# A nanobody at the helix and strand of a permease

A phenylalanine near the end of a helix is the landmark of this site on a bacterial sugar ABC transporter permease. Beside it, a short loop leads into a strand and then a further loop.

Target sequence: MANTSNVKLTIAFTDLDWDDEERETEAQRLLAEMFELDEVENVYRPLDPHPPEGNKALGGFLVGLLTAEVSAGNAKKLCGFLGDRLSGKSIELEVEANGRKLKVKANSREELAAAVEAAQKFVTG

Starting nanobody: QVQLQESGGGLVQPGGSLRLSCAASGTGVNLGQMGWYRQAPGKERELVASITSNGYTYYAESVEGRFTISRDNVKNTLYLQMNSLKPEDTAMYYCRDKKSGSWGQGTQVTVSS

This is the structural model for those sequences.
């Protein structure tokens, strides 16, 4: 029987040239785009119950972060979408399933797909 | 298939309020993450608010603090409470269920004096 558990991907662009407003604007734009993707089951802004990694919180949201929930089979397709936006910049992702989390970084579309696939296998078994 | 029907639009003065509703019907209704879009003439359709089935909300910056999205999972109904309305909120408002991909037909909101 195929695994039906969703995988959570928390996404950050780690471009040092952006300020918090630019990161927040990109997160809002990506949320609207991902809401339209069939591959994404849920997309939302994570709330900050505690400060993560020293990053800023604004209005109770983690600035510039976005969480997408996808089926296990659709995570690769989402990586294609994100890869088209790299443009020489890195993406940091946290992959979560079944109570397990793994953080990955990627600087290219191919690296992103490989890293997410490996993380997905680790967190889902 | 899920069918969505919006209601509650109308003409309102600036500063006024409206509450939009979106009722879902059909066979085997199982709604996922839902959202409200709006489209003004000559502009692209934009997502103004969304809500997951377990209550996580998103609001576009232009409506944050003025609009409140909510849902009733028993009635399969999505709501948008719109307060402090401005002329730039004038648009056709659409409901969407992301899981089914269904759209409503829209309800017109017009804000003018």
């Amino acid at each position: 029987m195929a695994n039906t558990s969703n995988v959570k991907l928390t996404i950050a662009f780690t471009d040092l040239d952006w300020d918090d407003e630019e990161r927040e604007t990109e997160a809002q734009r990506l949320l609207a785009e991902m809401f339209e993707l069939d591959e994404v089951e849920n997309v939302y802004r994570p709330l900050d119950p505690h400060p993560p990694e020293g990053n800023k919180a604004l209005g109770g949201f983690l600035v510039g972060l976005l969480t997408a929930e996808v089926s296990a089979g659709n995570a690769k397709k989402l990586c294609g979408f994100l890869g088209d936006r790299l443009s020489g910049k890195s993406i940091e992702l946290e992959v979560e399933a079944n109570g397990r989390k793994l953080k990955v970084k990627a600087n290219s579309r191919e690296e992103l797909a490989a890293a997410v696939e490996a993380a997905q296998k680790f967190v889902t078994g | 298939q899920v069918q969505l029907q919006e209601s509650g639009g109308g003409l309102v003065q600036p500063g006024g309020s409206l509450r939009l509703s979106c009722a879902a019907s059909g066979t085997g209704v199982n709604l996922g993450q839902m959202g409200w879009y709006r489209q003004a003439p000559g502009k692209e359709r934009e997502l103004v608010a969304s809500i997951t089935s377990n209550g996580y909300t998103y609001y576009a910056e232009s409506v944050e603090g003025r609009f409140t999205i909510s849902r009733d999972n028993v009635k399969n109904t999505l709501y948008l409470q719109m307060n402090s309305l401005k002329p730039e909120d004038t648009a056709m408002y659409y409901c969407r269920d992301k899981k089914s991909g269904s759209w409503g037909q829209g309800t017109q909101v017009t804000v003018s004096s």

All structures and changes in binding described here come from computation, and none from measurement. Residues are numbered sequentially along each chain, not by an antibody scheme.

The landmark is the target's Phe35. At the start, the binder's Gln33, Tyr37, Leu47, Ser50 and Lys98 surround it, while CDR2 reaches the target's Leu31 and Tyr44. Every mutation is in the binder, and each mutant is built on the best design so far and compared with it.

## The CDR2 tyrosines and the end of the helix

According to the prediction, changing tyrosine 56 to phenylalanine makes the binder worse at holding the target. The ring leaves the target's Tyr44 for Gln28, Arg45 and Phe61, and the binder's Gln33 loses touch with the target's Asn42. Only a hydroxyl is removed, so that group may help position the loop.

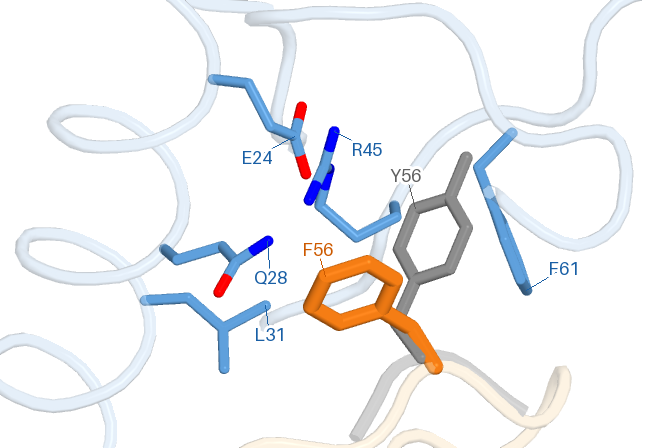
Tyrosine 56 to phenylalanine near the target's Gln28, Arg45 and Phe61, with the old side chain gray, the new one orange and target residues blue. The close-ups each come from a single predicted structure, whose polar contacts are dashed; only those that persist from model to model count as bonds in the text.

In the mutant with glycine 35 to arginine, serine 50 to glycine and tyrosine 58 to serine, predicted recognition is far poorer. No reliable pose emerges. Arginine adds bulk near the target's Phe35, while the other mutations remove side chains that touched Phe35 and Leu31. Any of them could be responsible.

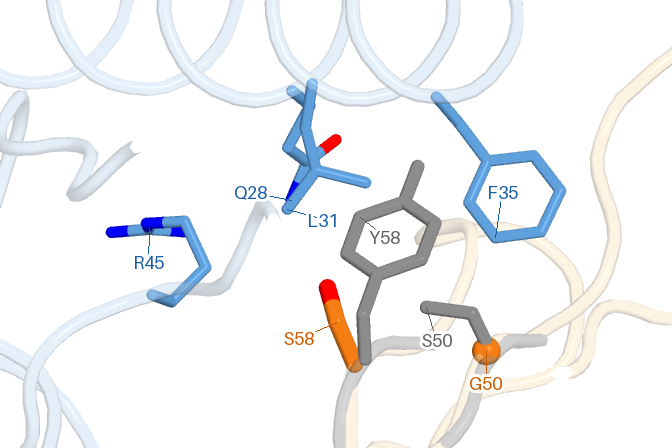
Tyrosine 58 to serine and serine 50 to glycine near the target's Leu31 and Phe35.

When lysine 98 is changed to arginine, modelled binding is greatly weakened, and the pose becomes uncertain. Lysine hydrogen-bonds to the backbone of the target's Phe35, Leu37 and Val40, where the helix ends. Arginine keeps the charge, but its broad, flat tip probably cannot fit where a compact ammonium group does.

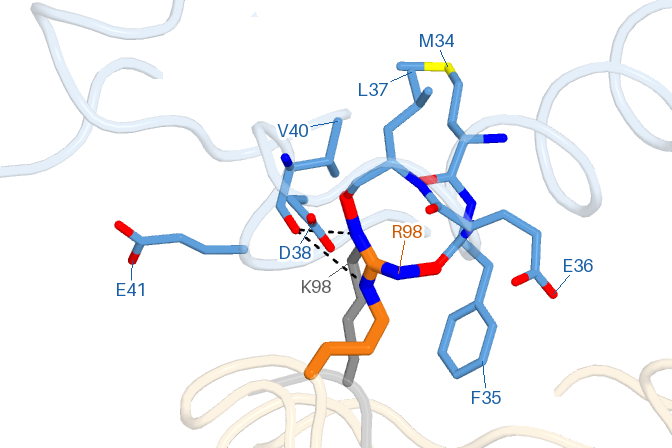
Lysine 98 to arginine beside the target's Phe35, Leu37 and Val40.

Changing methionine 34 to phenylalanine, glycine 35 to phenylalanine and tyrosine 56 to tryptophan is predicted to make the binder much worse at holding the target. Positions 34 and 35 only grazed the target's Phe35, and Tyr56 lay against its Tyr44. The larger rings may crowd the interface, but there is no dependable pose to show where.

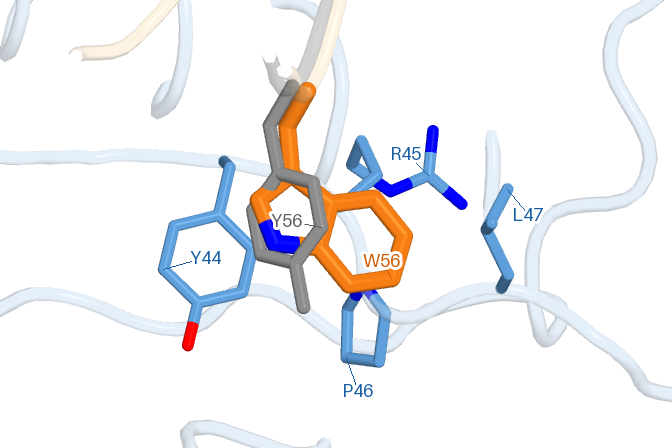
Tyrosine 56 to tryptophan near the target's Tyr44 and Arg45.

In the lysine 98 to isoleucine mutant, computed recognition is far poorer, with no settled pose. Isoleucine is hydrophobic like the lysine stem that lay against the target's Phe35 and Val40, but it cannot donate side-chain hydrogen bonds, which probably matters here.

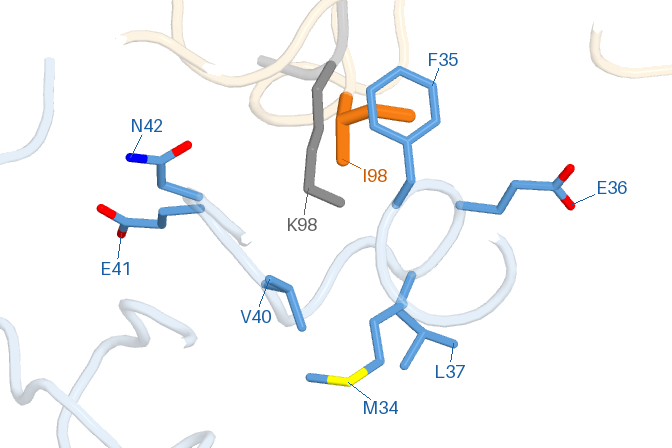
Lysine 98 to isoleucine near the target's Phe35, Leu37 and Val40.

When glutamine 33 to asparagine, tyrosine 58 to arginine and arginine 96 to histidine are introduced, predicted binding drops sharply and the pose is unresolved. Gln33 hydrogen-bonded to the backbone of the target's Val43, which a shorter amide may not reach. Tyr58's ring against the target's Leu31 and Arg96's light touch on the helix change too, so the cause stays open.

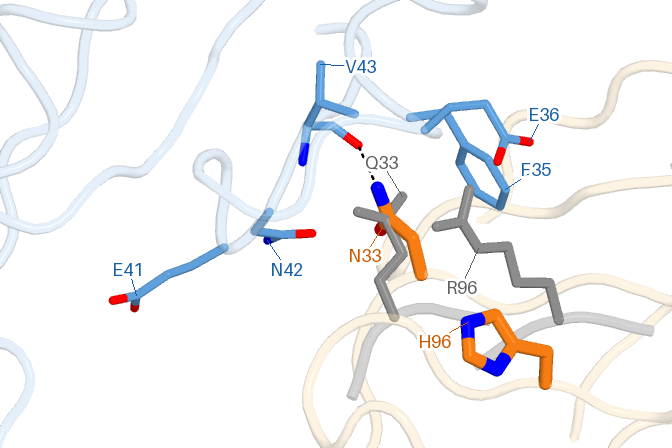
Glutamine 33 to asparagine and arginine 96 to histidine near the target's Phe35, Glu36 and Val43.

According to the prediction, glutamine 33 to arginine, tyrosine 56 to threonine and arginine 96 to isoleucine together loosen the binder's hold. They replace the amide beside the target's Val43, the ring on its Tyr44 and a charge near its Glu36. Without a trustworthy pose, these effects cannot be separated.

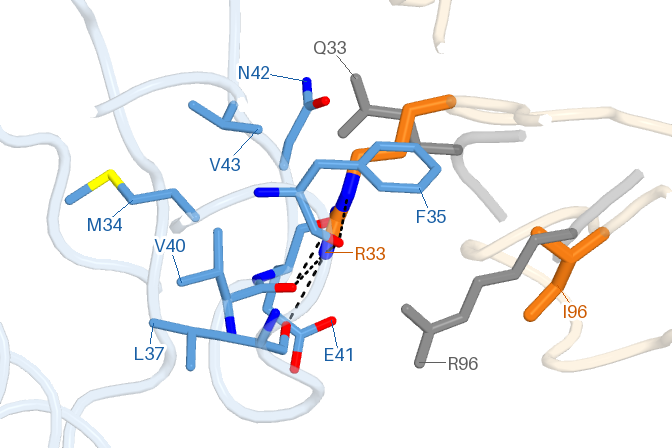
Glutamine 33 to arginine and arginine 96 to isoleucine near the target's Phe35, Asn42 and Val43.

## CDR1 and the edge of the strand

In the glycine 32 to aspartate mutant, predicted recognition is greatly improved, and this becomes the best design so far. Neither residue makes steady contact with the target. Aspartate may act indirectly, by restricting a loop that glycine left flexible.

The interface shifts around it. The binder's Gln33 gains a hydrogen bond to the target's Glu41 backbone, Thr52 reaches the target's Leu31, and Asn54 meets its Tyr44. The binder's Tyr37 leaves Phe35, and Tyr58 leaves Leu31. Tyr56 gives up Tyr44 and now hydrogen-bonds to the target's Gln28 and Arg45, while the binder's Arg96 forms a salt bridge with the target's Asp38.

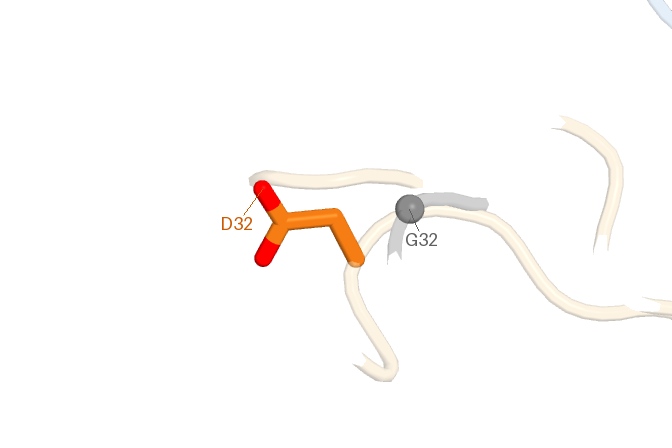
Glycine 32 to aspartate, with no target residue close enough to be drawn.

When threonine 52 to valine, asparagine 54 to aspartate and tyrosine 58 to arginine are added to this design, modelled binding is weakened. Val52 trades the target's Leu31 for Phe35 and Val43, and Arg58 stays on its Ala32. Asp54 moves from the target's Tyr44 to its Leu47 and loses asparagine's hydrogen bond to the Arg45 backbone. That loss may contribute, as may the binder's lost contacts from Gln33 to Glu41 and from Tyr37 to Glu36.

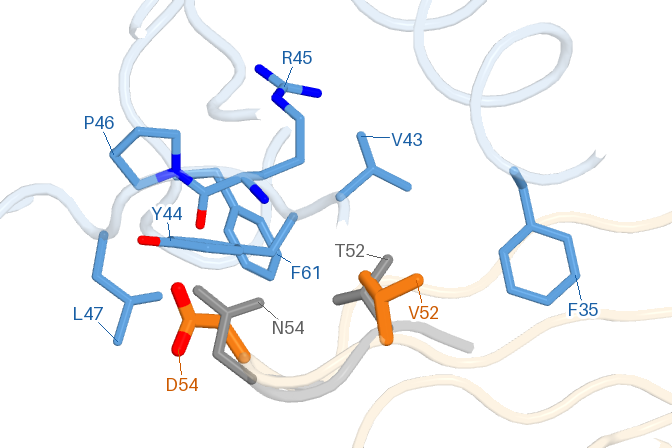
Asparagine 54 to aspartate and threonine 52 to valine near the target's Tyr44, Arg45 and Leu47.

Changing glycine 35 to isoleucine, serine 53 to tyrosine and lysine 98 to tyrosine is predicted to make the binder far worse at holding the target. No credible pose remains. Two small residues at the margins of the target's Phe35 and Tyr44 become bulky, and the lysine that bonded to the helix end is gone.

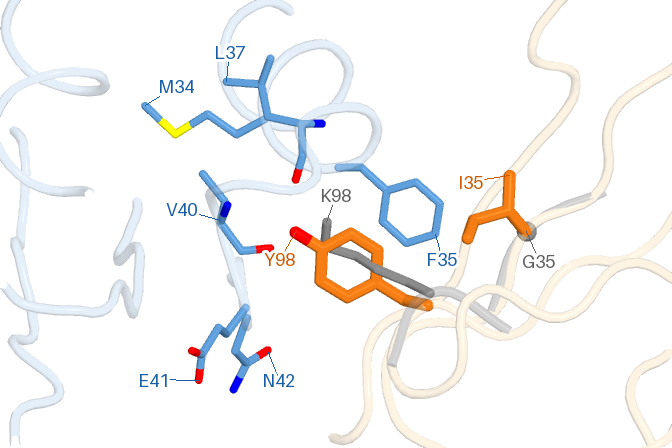
Lysine 98 to tyrosine and glycine 35 to isoleucine near the target's Phe35 and Val40.

In the asparagine 30 to serine mutant, computed recognition is about equal to that of the best design so far. Neither side chain holds a lasting contact, although the binder's Tyr58 picks up the target's Gln28. The mutation is not kept.

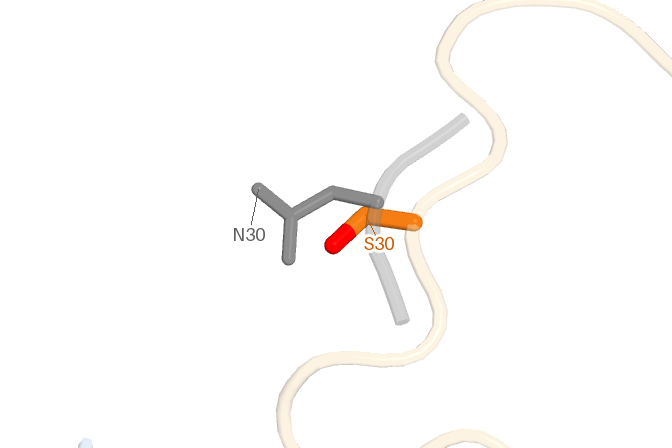
Asparagine 30 to serine, with no target residue near enough to appear.

When glycine 35 to valine, asparagine 54 to serine and glycine 55 to leucine are introduced, predicted binding is much weaker and the pose is in doubt. Asn54's contacts with the target's Tyr44 and Arg45 are at stake, and both glycines, lightly touching its Phe35 and Phe61, gain side chains. Crowding or a strained CDR2 turn is plausible.

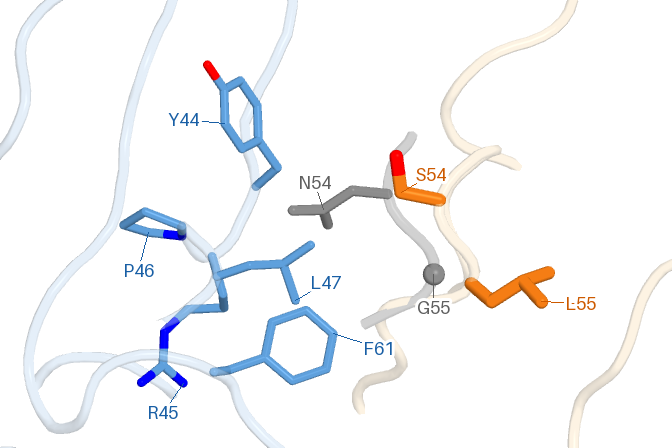
Asparagine 54 to serine and glycine 55 to leucine near the target's Tyr44, Arg45 and Phe61.

According to the prediction, methionine 34 to tryptophan leaves the binder essentially no better or worse at holding the target, and it is not kept. Both residues merely brush the target's Phe35, which suggests that this side chain points away from the interface.

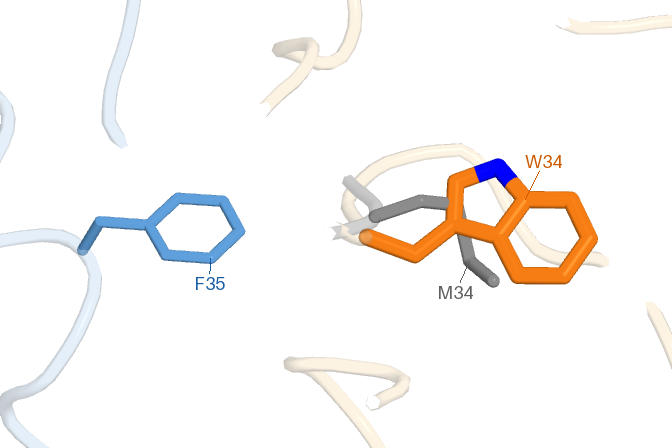
Methionine 34 to tryptophan near the target's Phe35.

## CDR2, CDR3 and the loops flanking the strand

In the mutant with tyrosine 56 to isoleucine, tyrosine 58 to asparagine and arginine 96 to asparagine, predicted recognition is far poorer, with no convincing pose. The mutations remove the hydroxyl bonded to the target's Gln28 and Arg45, the ring on its Ala32 and the charge paired with its Asp38.

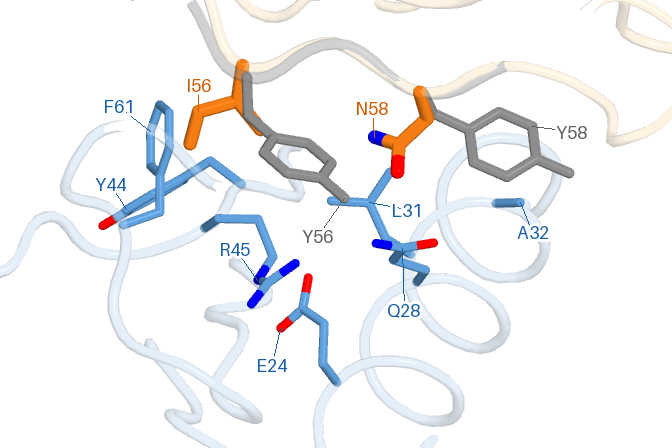
Tyrosine 56 to isoleucine and tyrosine 58 to asparagine near the target's Gln28, Ala32 and Arg45.

When lysine 98 to tyrosine is introduced alone, computed binding is greatly weakened and no firm pose is found. Like arginine and isoleucine, tyrosine apparently cannot reproduce lysine's fit against the backbone of the target's Phe35, Leu37 and Val40.

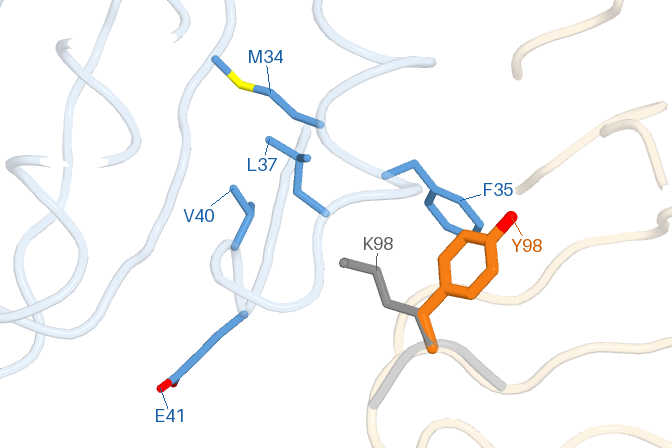
Lysine 98 to tyrosine beside the target's Phe35, Leu37 and Val40.

Changing threonine 52 to arginine, asparagine 54 to tyrosine and tyrosine 56 to alanine is predicted to make the binder's hold much worse. The pose is unreliable. Two larger residues must fit beside the target's Tyr44, while alanine gives up the ring that lay against its Leu31, Arg45 and Phe61.

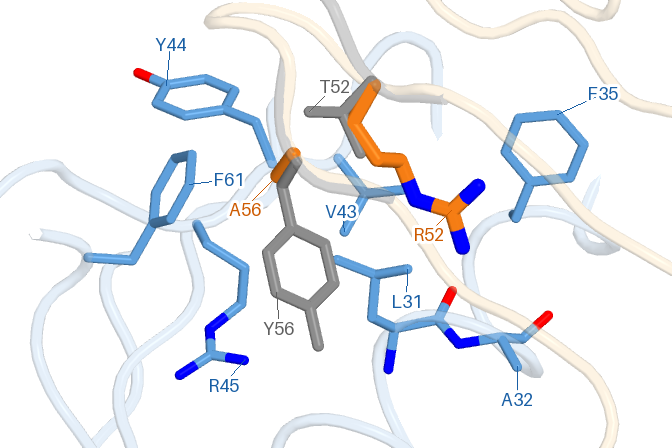
Threonine 52 to arginine and tyrosine 56 to alanine near the target's Leu31, Tyr44 and Arg45.

In the tyrosine 56 to leucine mutant, modelled recognition is far poorer, again without a secure pose. Leucine offers neither a flat ring nor a hydroxyl for the target's Gln28 and Arg45. Together with the phenylalanine result, this suggests that hydrophobicity alone is not enough here.

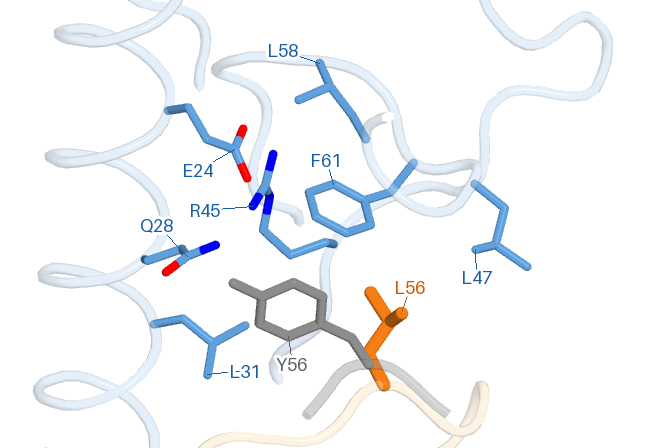
Tyrosine 56 to leucine near the target's Gln28, Leu31, Arg45 and Phe61.

When serine 50 to tyrosine, tyrosine 56 to glutamine and tyrosine 58 to methionine are introduced, predicted binding is greatly weakened. Tyr50 adds the target's Leu31 to its Phe35 contact, and Met58 moves from Ala32 to Leu31 and Phe61. Gln56 bonds to the target's Arg45 backbone but loses Gln28 and Leu31. The new packing may not make up for the two lost tyrosines.

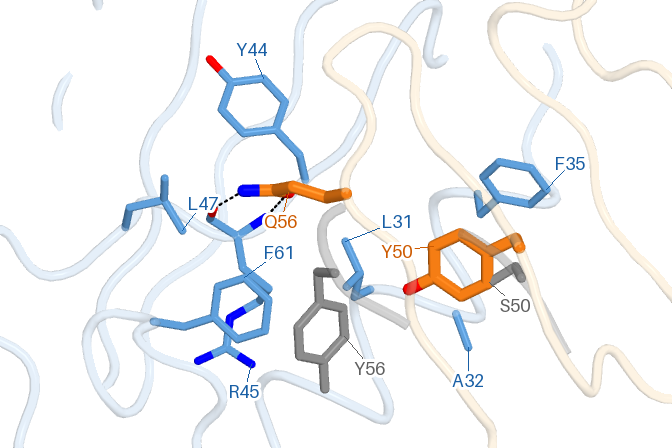
Tyrosine 56 to glutamine and serine 50 to tyrosine near the target's Leu31, Phe35 and Arg45.

According to the prediction, serine 50 to valine, threonine 52 to glutamate and asparagine 54 to leucine make the binder better at holding the target, and all three are kept. Val50 touches the target's Leu31 as well as Phe35, a hydrophobic pair that suits it. Glu52 leaves Leu31, stays on Tyr44 and takes over the hydrogen bonding to the Arg45 backbone from position 54, where leucine now rests against the target's Tyr44 and Leu47. The binder's Tyr37 regains Phe35, though Gln33 loses its bond to Glu41. The polar and nonpolar roles seem better distributed, but no single mutation can be credited.

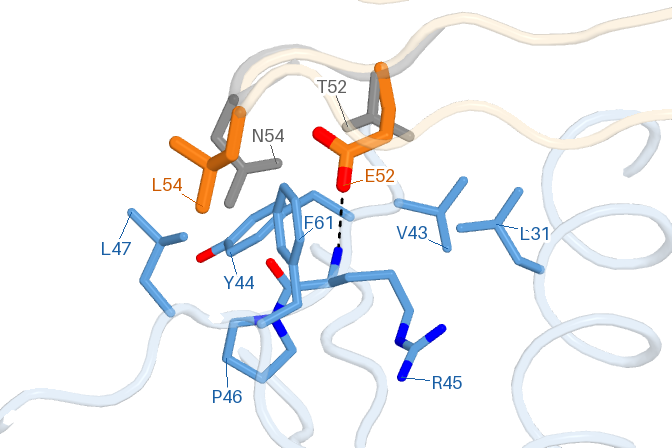
Asparagine 54 to leucine and threonine 52 to glutamate near the target's Tyr44, Arg45 and Leu47.

## The whole interface

This last mutant is the best design overall, carrying Asp32, Val50, Glu52 and Leu54. It is predicted to bind far better than the starting nanobody, and its interface is modelled with confidence.

Final sequence: QVQLQESGGGLVQPGGSLRLSCAASGTGVNLDQMGWYRQAPGKERELVAVIESLGYTYYAESVEGRFTISRDNVKNTLYLQMNSLKPEDTAMYYCRDKKSGSWGQGTQVTVSS

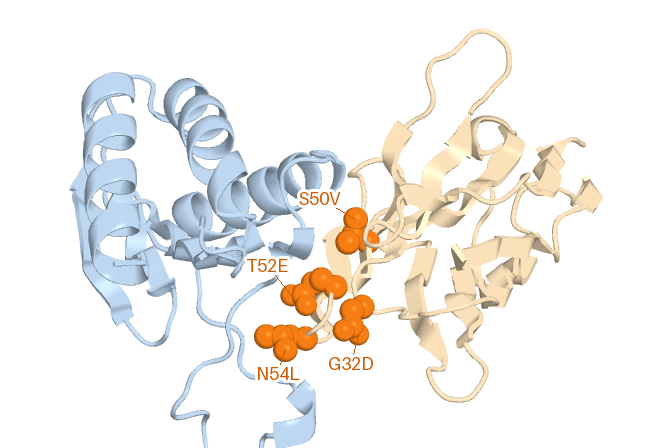
The final complex, with the target pale blue, the binder pale orange and side chains that differ from the start as orange spheres.

The predictions favor two binder residues that combine packing with hydrogen bonds: Lys98 at the end of the target's helix, and Tyr56 among its Gln28, Leu31, Arg45 and Phe61. Even close substitutes fare worse at both. They also favor aspartate over glycine at position 32, despite its lack of direct contact.

Around the target's Phe35, the favored surface is largely nonpolar, supplied by the binder's Tyr37, Leu47 and Val50. Along the strand and following loop, Gln33 and Glu52 bond to the target's backbone, and Leu54 covers Tyr44. The binder's Tyr58 on the helix and Arg96 at the target's Asp38 complete the interface, though neither is tested alone.

Avoid replacing Lys98 or Tyr56, and be wary of enlarging the binder's Gly35: every mutant that does so fares far worse in the predictions, although always alongside other mutations.